# Swapping side chains on a nanobody against TsaE

The target is tRNA threonylcarbamoyladenosine biosynthesis protein TsaE from Abyssicoccus albus.

Target sequence: MILSRICTIDEVDQVIKDFLPYIKEGTLIQLTGDLGSGKTYFVQRLAKFLNINGPIKSPTFTIVKSYPFKLNDFQGVLHHMDAYRLEDSDDFALFEDVFNNENGISIVEWPIFVKDEIDQSSLSTIHVKINYTDDMDERQYIIE

Starting nanobody, numbered sequentially along the chain: EVQLVESGGGLVQAGGSLRLSCVASGITLINRPLAWYRQPPGNERDWVATIALERTKYADSVKGRFTVSRDNAKNTLYLQMNSLEPEDTATYYCWDDYDNIWGQGTLVTVSS

Structure prediction before any mutation:
């Protein structure tokens, strides 16, 4: 358990700031949460802390989008994958960089569809879960 | 306490059918990414099928024979297994990706 915190949308940046020291080169983040829970917003805010400019959207059609970043001495590529539409017939060579990103960060939405690839990867994995609470203005972040 | 409990295993002749159930307690299965795995005797656990939202995915060895589904009203995940073969003999487990929770398993034996 890295952290478990209930926060408002305005407090998400602090969650990410407290989370950043645990992200090393070669980290793969498994990102899960209910529909509309804030997964895309989390990725957008994390990307801003990595000095990535421009709109960040889930790569639903393209499966993966990649963003070079530099944060002080930590530089590499952020691979953002949405595995929901991944087919067995897709050319896996196009996506293998997500699972061997030893110098950067990978984020995988819908990790269940690529569990074997994650399990076979040498990357360090972190699981970010975003849950609803009883308060519509709050979310629970669980990072493990 | 969150638990997943599988049932519906048993002895069946080759060519036969079985339907496995996985009942959750302590959580609701609605919108959860869920999967079936199986462990043949003396072997490692193998992936069988996945369901997430409306998307399903199957291992090549079971495509066309097995169907994964979910009944939200009963908080239950199902695996319909048709045209069973002796190679399908295994302990079958359900798995909740969201909380990384495994069931205890249900044994399926397919005799020739």

Every structure and binding outcome here is computed rather than measured.

## Candidate 1: D97F

Q: Does D97F sacrifice binding strength?

A: No, predicted strength improves. In the binder's CDR3, Asp97 touches only the target's Ile112, whereas Phe97 also reaches Thr32, Pro111 and His127. A ring probably suits this largely nonpolar patch better than a charge does. This candidate becomes the parent, the design that further swaps build on.

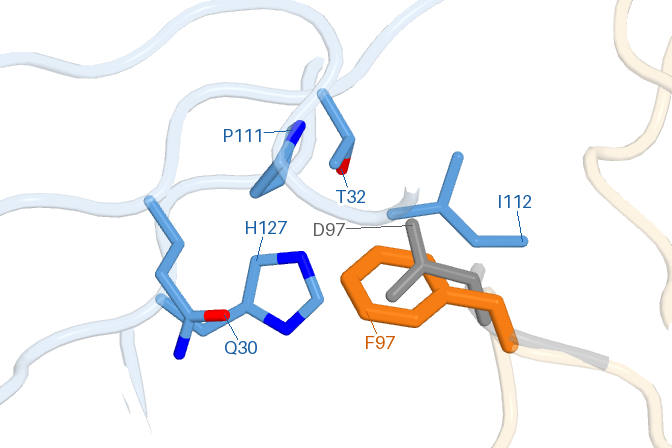
D97F beside the target's Thr32, Pro111, Ile112 and His127, with the old side chain gray, the new one orange and target residues blue. Only one of the repeated predictions is pictured each time, with dashes for its possible hydrogen bonds; a bond that most other predictions lack is treated as absent in the text.

## Candidate 2: Y98N

Q: How does the Y98N variant bind compared with the parent?

A: It is predicted to bind more tightly. The binder's Tyr98 lies against the target's Thr32, Lys129 and Asn131, hydrogen bonding to the latter two. Asn98 keeps only the Thr32 contact, so the contacts don't explain the gain. Y98N carries forward.

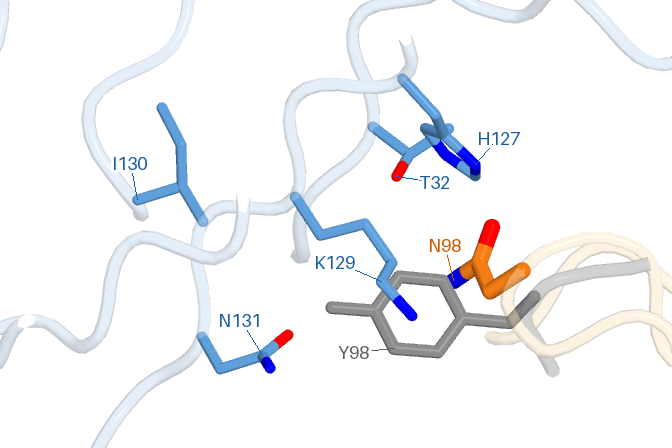
Y98N near the target's Thr32, Lys129 and Asn131.

## Candidate 3: P33G/L53G/D99E

Q: Does P33G/L53G/D99E impair binding?

A: No, predicted binding is left about intact. The glycines in CDR1 and CDR2 give up most of their predecessors' contact with the target's Leu35, Tyr84, Trp110 and Ile112, while Glu99 preserves the salt bridge to its Lys129. New polar contacts from the binder's Glu54, Arg55 and Asn98 may compensate. The parent stays.

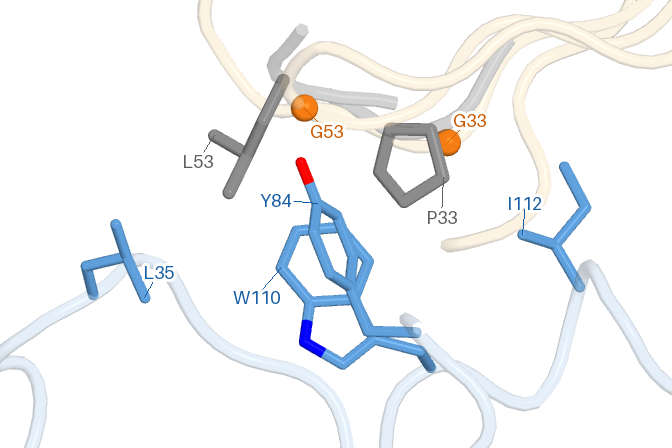
L53G and P33G with the target's Leu35, Tyr84, Trp110 and Ile112.

## Candidate 4: E54D/R55N/D99W

Q: Does E54D/R55N/D99W compromise binding relative to the parent?

A: Yes, severely, in the prediction. In CDR2, Asp54 gains a backbone hydrogen bond to the target's Tyr84, but Asn55 loses arginine's bond to the target's Leu86 backbone. Trp99 trades the salt bridge with the target's Lys129 for contact with Ile142. Shortening residue 55 is a plausible but unproven cause, and the candidate is dropped.

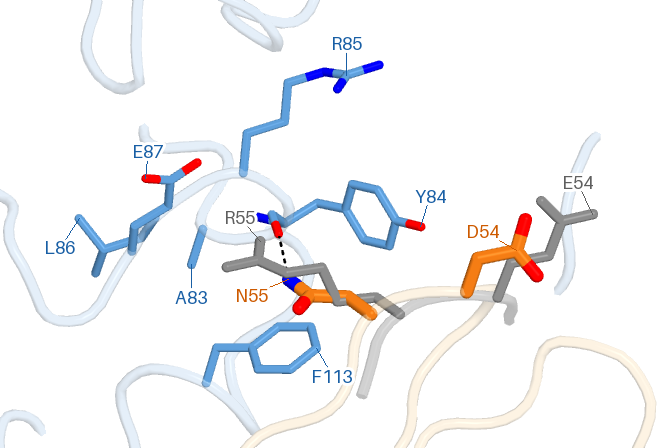
R55N and E54D beside the target's Tyr84, Leu86, Glu87 and Phe113.

## Candidate 5: R32V/P33G/L34M

Q: Would R32V/P33G/L34M help or hurt the interaction?

A: It is predicted to help. In CDR1, Arg32 has no steady partner, while Val32 settles against the target's Thr32 and Gly33. The binder's Gly33 sheds most of proline's contact, and Met34, like leucine, only grazes the target's Ile112. Elsewhere, the binder's Asn98 gains hydrogen bonds to the target's Thr32 and His127, and Glu54 a backbone bond to Tyr84. The swaps share the credit and form the new parent.

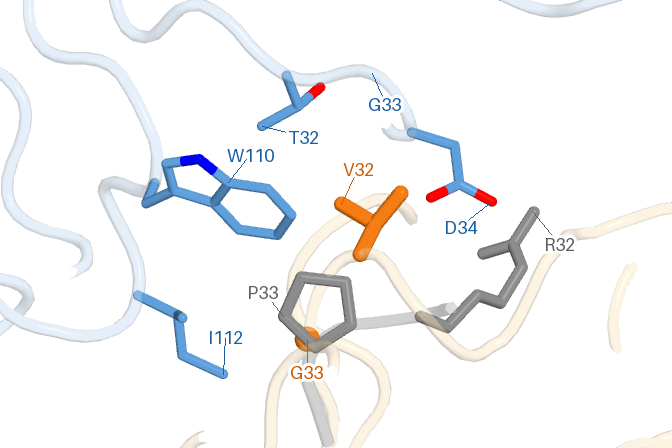
R32V and P33G near the target's Thr32, Gly33, Trp110 and Ile112.

## Candidate 6: F97L

Q: Does F97L sacrifice binding strength?

A: Yes, predicted strength falls. Leu97 still meets the target's Pro111 and Ile112 but misses Thr32, and the binder's Asn98 loses its hydrogen bond to the target's His127. Leucine seems too small to span the patch, so Phe97 stays.

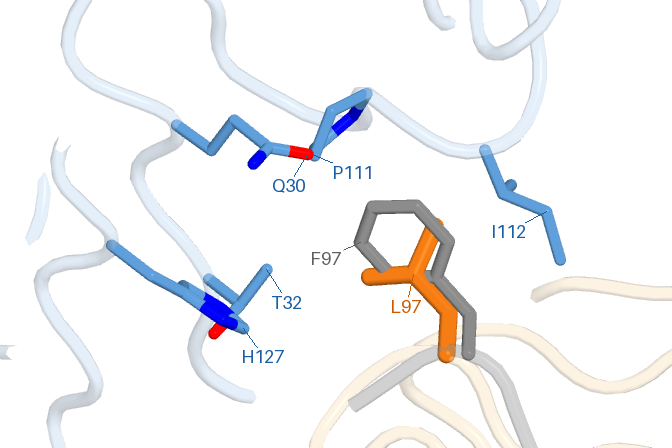
F97L with the target's Thr32, Pro111, Ile112 and His127.

## Candidate 7: V32T

Q: How does the V32T variant bind compared with the parent?

A: It is expected to bind about as well. Threonine keeps valine's contact with the target's Gly33, though not with the target's Thr32. The two side chains have similar shapes, which may be why a hydroxyl is tolerated. The parent keeps valine.

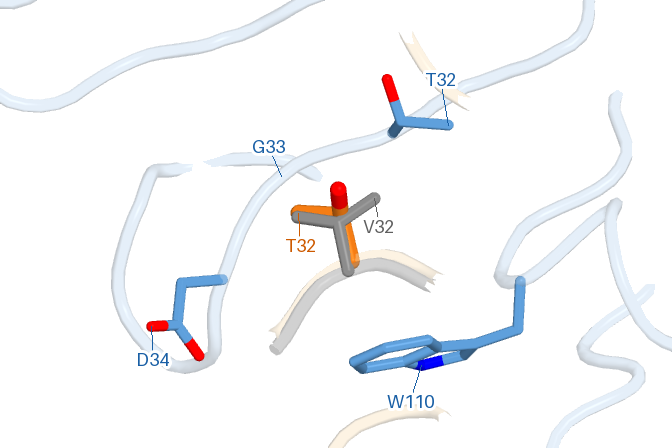
V32T beside the target's Thr32, Gly33 and Asp34.

## Candidate 8: G33S/R55W/N98R

Q: Does G33S/R55W/N98R impair binding?

A: Yes, predicted binding is badly impaired, and no reliable bound arrangement emerges. The parent's Gly33 contributes little contact, but its Arg55 and Asn98 hydrogen bond to separate parts of the target. Bulkier replacements could disrupt either network, though no single swap can be blamed. None is kept.

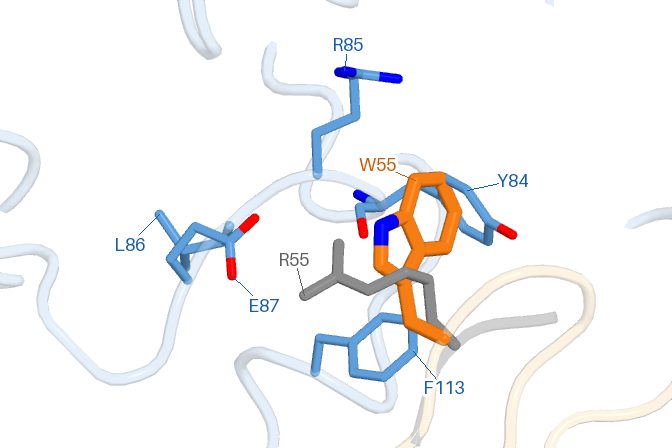
R55W laid onto the parent's pose, near the target's Tyr84, Leu86, Glu87 and Phe113.

## Candidate 9: F97I

Q: Does F97I compromise binding relative to the parent?

A: Yes, the modelled binding weakens. Like leucine, Ile97 holds the target's Pro111 and Ile112 but loses Thr32, and the bond from the binder's Asn98 to the target's His127 disappears. Being hydrophobic is apparently not enough without the ring's reach. Phe97 remains.

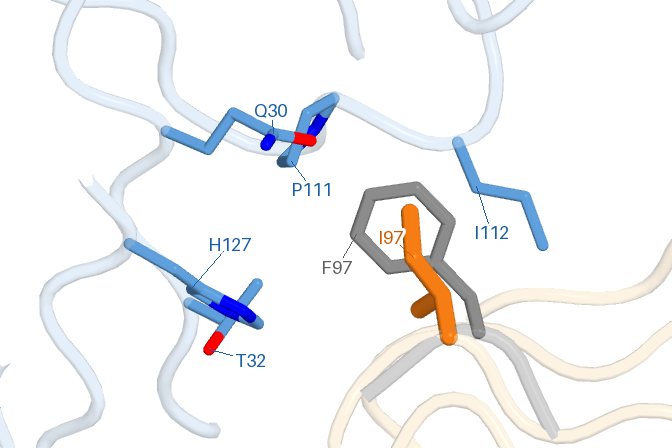
F97I with the target's Thr32, Pro111, Ile112 and His127.

## Candidate 10: N31T/T50V/A52F

Q: Would N31T/T50V/A52F help or hurt the interaction?

A: It is predicted to hurt greatly, leaving no dependable pose. In the parent, Asn31 hydrogen bonds to the target's Asp34, Thr50 touches its Ile112 and Phe113, and Ala52 nestles against its Trp110 and Phe113. A ring at 52 may not fit, but the other swaps could also contribute. The parent stays.

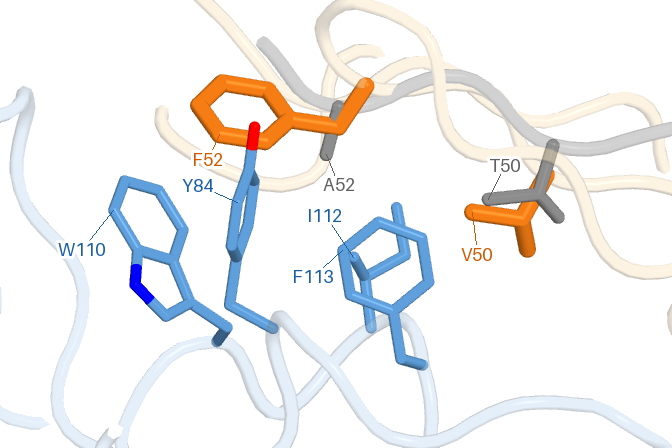
A52F and T50V near the target's Trp110, Ile112 and Phe113.

## Candidate 11: D99I

Q: Does D99I sacrifice binding strength?

A: No, predicted strength is roughly preserved. Ile99 only brushes the target's Lys129, where Asp99 forms a salt bridge. The binder's Phe97 gains contact with the target's His127, while Asn31 loses its hydrogen bond to Asp34. The bridge looks dispensable, but with no gain, Asp99 stays.

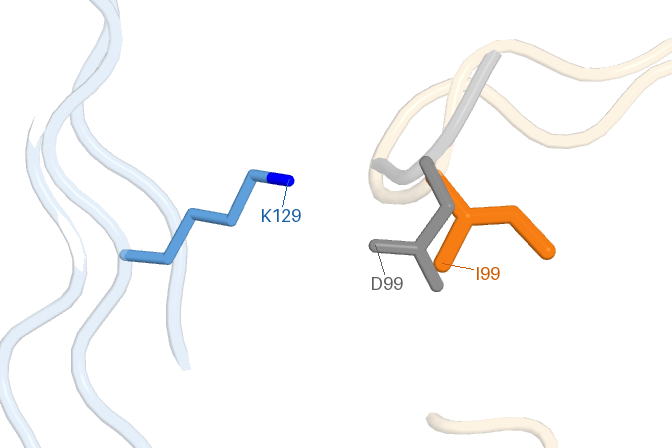
D99I beside the target's Lys129.

## Candidate 12: R55K

Q: How does the R55K variant bind compared with the parent?

A: Much the same, by prediction. Like arginine, Lys55 hydrogen bonds to the backbone of the target's Tyr84 and Leu86 and rests against Tyr84 and Phe113, although the Glu87 salt bridge is lost. A long, positive side chain that reaches the backbone seems sufficient. The parent keeps Arg55.

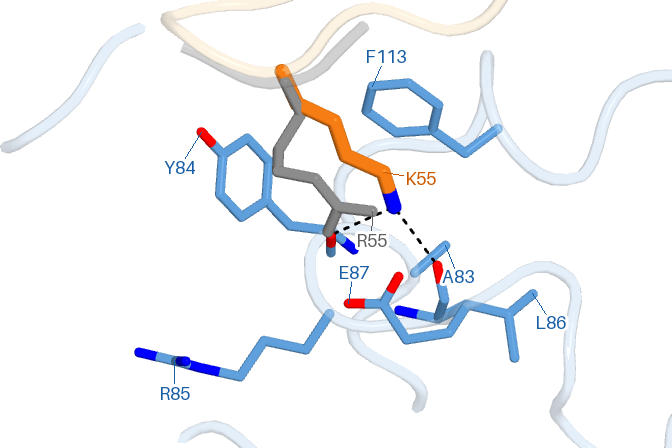
R55K with the target's Tyr84, Leu86, Glu87 and Phe113.

## Candidate 13: N98D

Q: Does N98D impair binding?

A: Yes, predicted binding drops sharply. Asn98 hydrogen bonds to the target's Thr32 and His127 and, through the backbone, to Lys129. Asp98 merely touches Thr32, and the binder's Val32 and Trp95 lose contacts too. Aspartate has a similar shape but adds a charge and lacks the amide's hydrogen bond donor, either of which could unsettle the site. Asn98 stays.

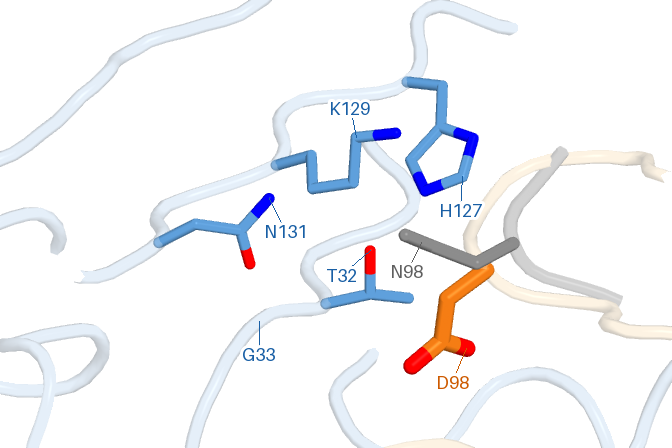
N98D near the target's Thr32, His127 and Lys129.

## Candidate 14: A52R

Q: Does A52R compromise binding relative to the parent?

A: Yes, the predicted loss is large, and the binder cannot be placed with confidence. Ala52 tucks its methyl group against the target's Trp110 and Phe113, probably leaving no room for a long, charged side chain. Alanine is retained.

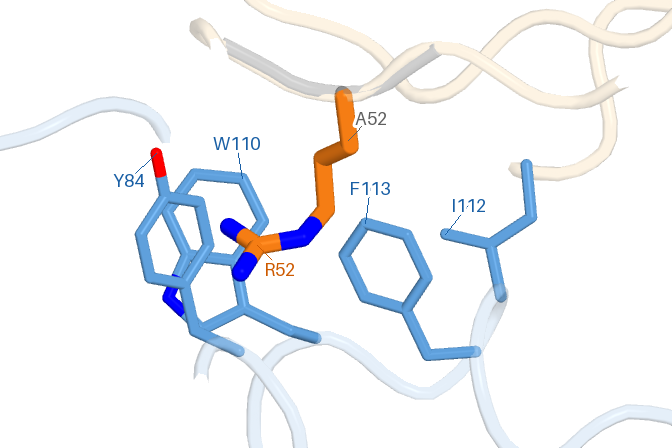
A52R laid onto the parent's pose, beside the target's Trp110 and Phe113.

## Candidate 15: D99Y

Q: Would D99Y help or hurt the interaction?

A: Neither, really, in the prediction. Tyr99 gives up the salt bridge and scarcely meets the target's Lys129, while the binder's Phe97 again picks up the target's His127. Position 99 appears tolerant of quite different chemistry. The parent is unchanged.

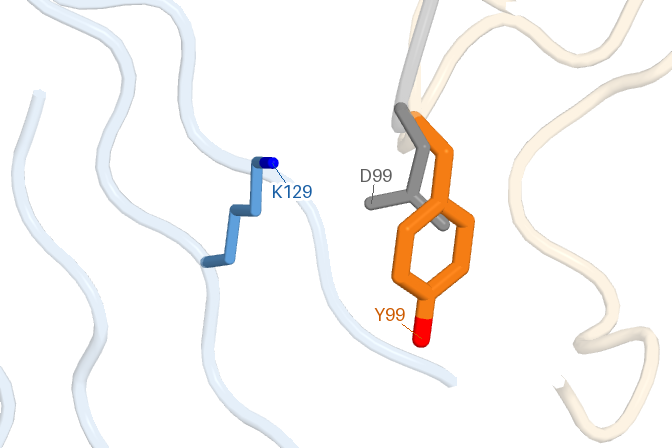
D99Y beside the target's Lys129.

## Candidate 16: G33M/R55V/K57E

Q: Does G33M/R55V/K57E sacrifice binding strength?

A: Yes, predicted strength collapses, and the pose becomes uncertain. The parent's Arg55 and Lys57 both hydrogen bond to the target's Leu86 backbone. Valine's side chain cannot do that, glutamate may be repelled by the target's Glu87 and Asp88, and Met33 adds bulk near its Ile112. These effects can't be separated, and the candidate is dropped.

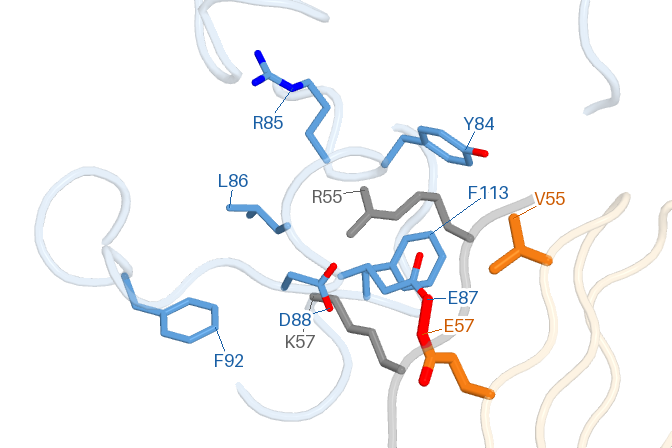
R55V and K57E near the target's Leu86, Glu87, Asp88 and Phe113.

## Candidate 17: N31I/E54I/R55N

Q: How does the N31I/E54I/R55N variant bind compared with the parent?

A: It is predicted to bind far more weakly. Ile31 touches the target's Asp34 without asparagine's hydrogen bond, and Ile54 loses the backbone bond to its Tyr84. Asn55 still bonds to the target's Tyr84 but misses Leu86 and Glu87. Asn55 again accompanies a large loss, though never as a lone swap. The parent stays.

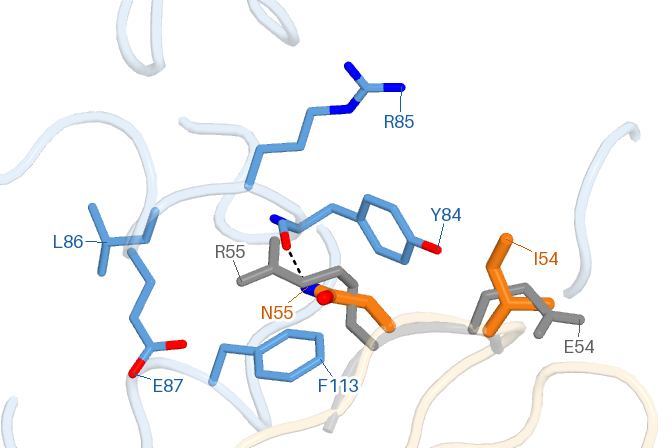
R55N and E54I with the target's Tyr84, Leu86, Glu87 and Phe113.

## Candidate 18: A52M

Q: Does A52M impair binding?

A: Yes, heavily by prediction, with no trustworthy pose. Methionine is flexible and uncharged, yet like arginine it fails to replace alanine against the target's Trp110 and Phe113. Size is the likely problem, and Ala52 stays.

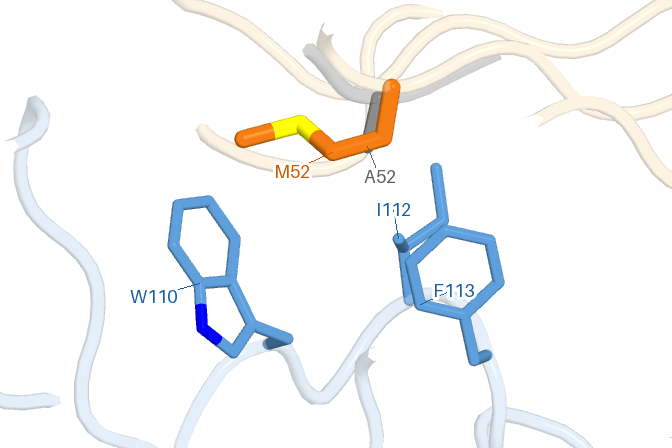
A52M beside the target's Trp110, Ile112 and Phe113.

## What this target wants

The best design is candidate 5, which carries R32V/P33G/L34M/D97F/Y98N. It has a confidently modelled interface and is predicted to bind far better than the starting nanobody.

Final sequence: EVQLVESGGGLVQAGGSLRLSCVASGITLINVGMAWYRQPPGNERDWVATIALERTKYADSVKGRFTVSRDNAKNTLYLQMNSLEPEDTATYYCWDFNDNIWGQGTLVTVSS

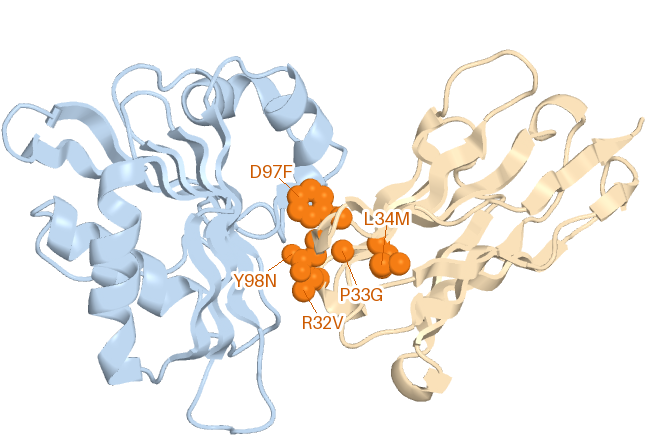
The final complex, with the target pale blue, the binder pale orange and side chains that differ from the start as orange spheres.

The predictions favor a close fit around the target's Trp110, Pro111, Ile112 and Phe113. Binder position 97 does best with phenylalanine, ahead of aspartate, leucine and isoleucine, while position 52 favors a small alanine. The binder's Thr50, Leu53 and Trp95 also cover this region, though none is tested alone.

On either side, the models favor hydrogen bonding: a neutral asparagine at binder position 98 for the target's Thr32, His127 and Lys129, and arginine or lysine at 55 for its Tyr84 and Leu86 backbone. Binder position 32 accepts a compact valine or threonine, and 99 can do without its salt bridge.

The predictions argue against bulk at binder position 52, aspartate at 98 and trading away the ring at 97. Losing the long, positive side chain at 55 also looks risky, although that evidence comes only from combined swaps.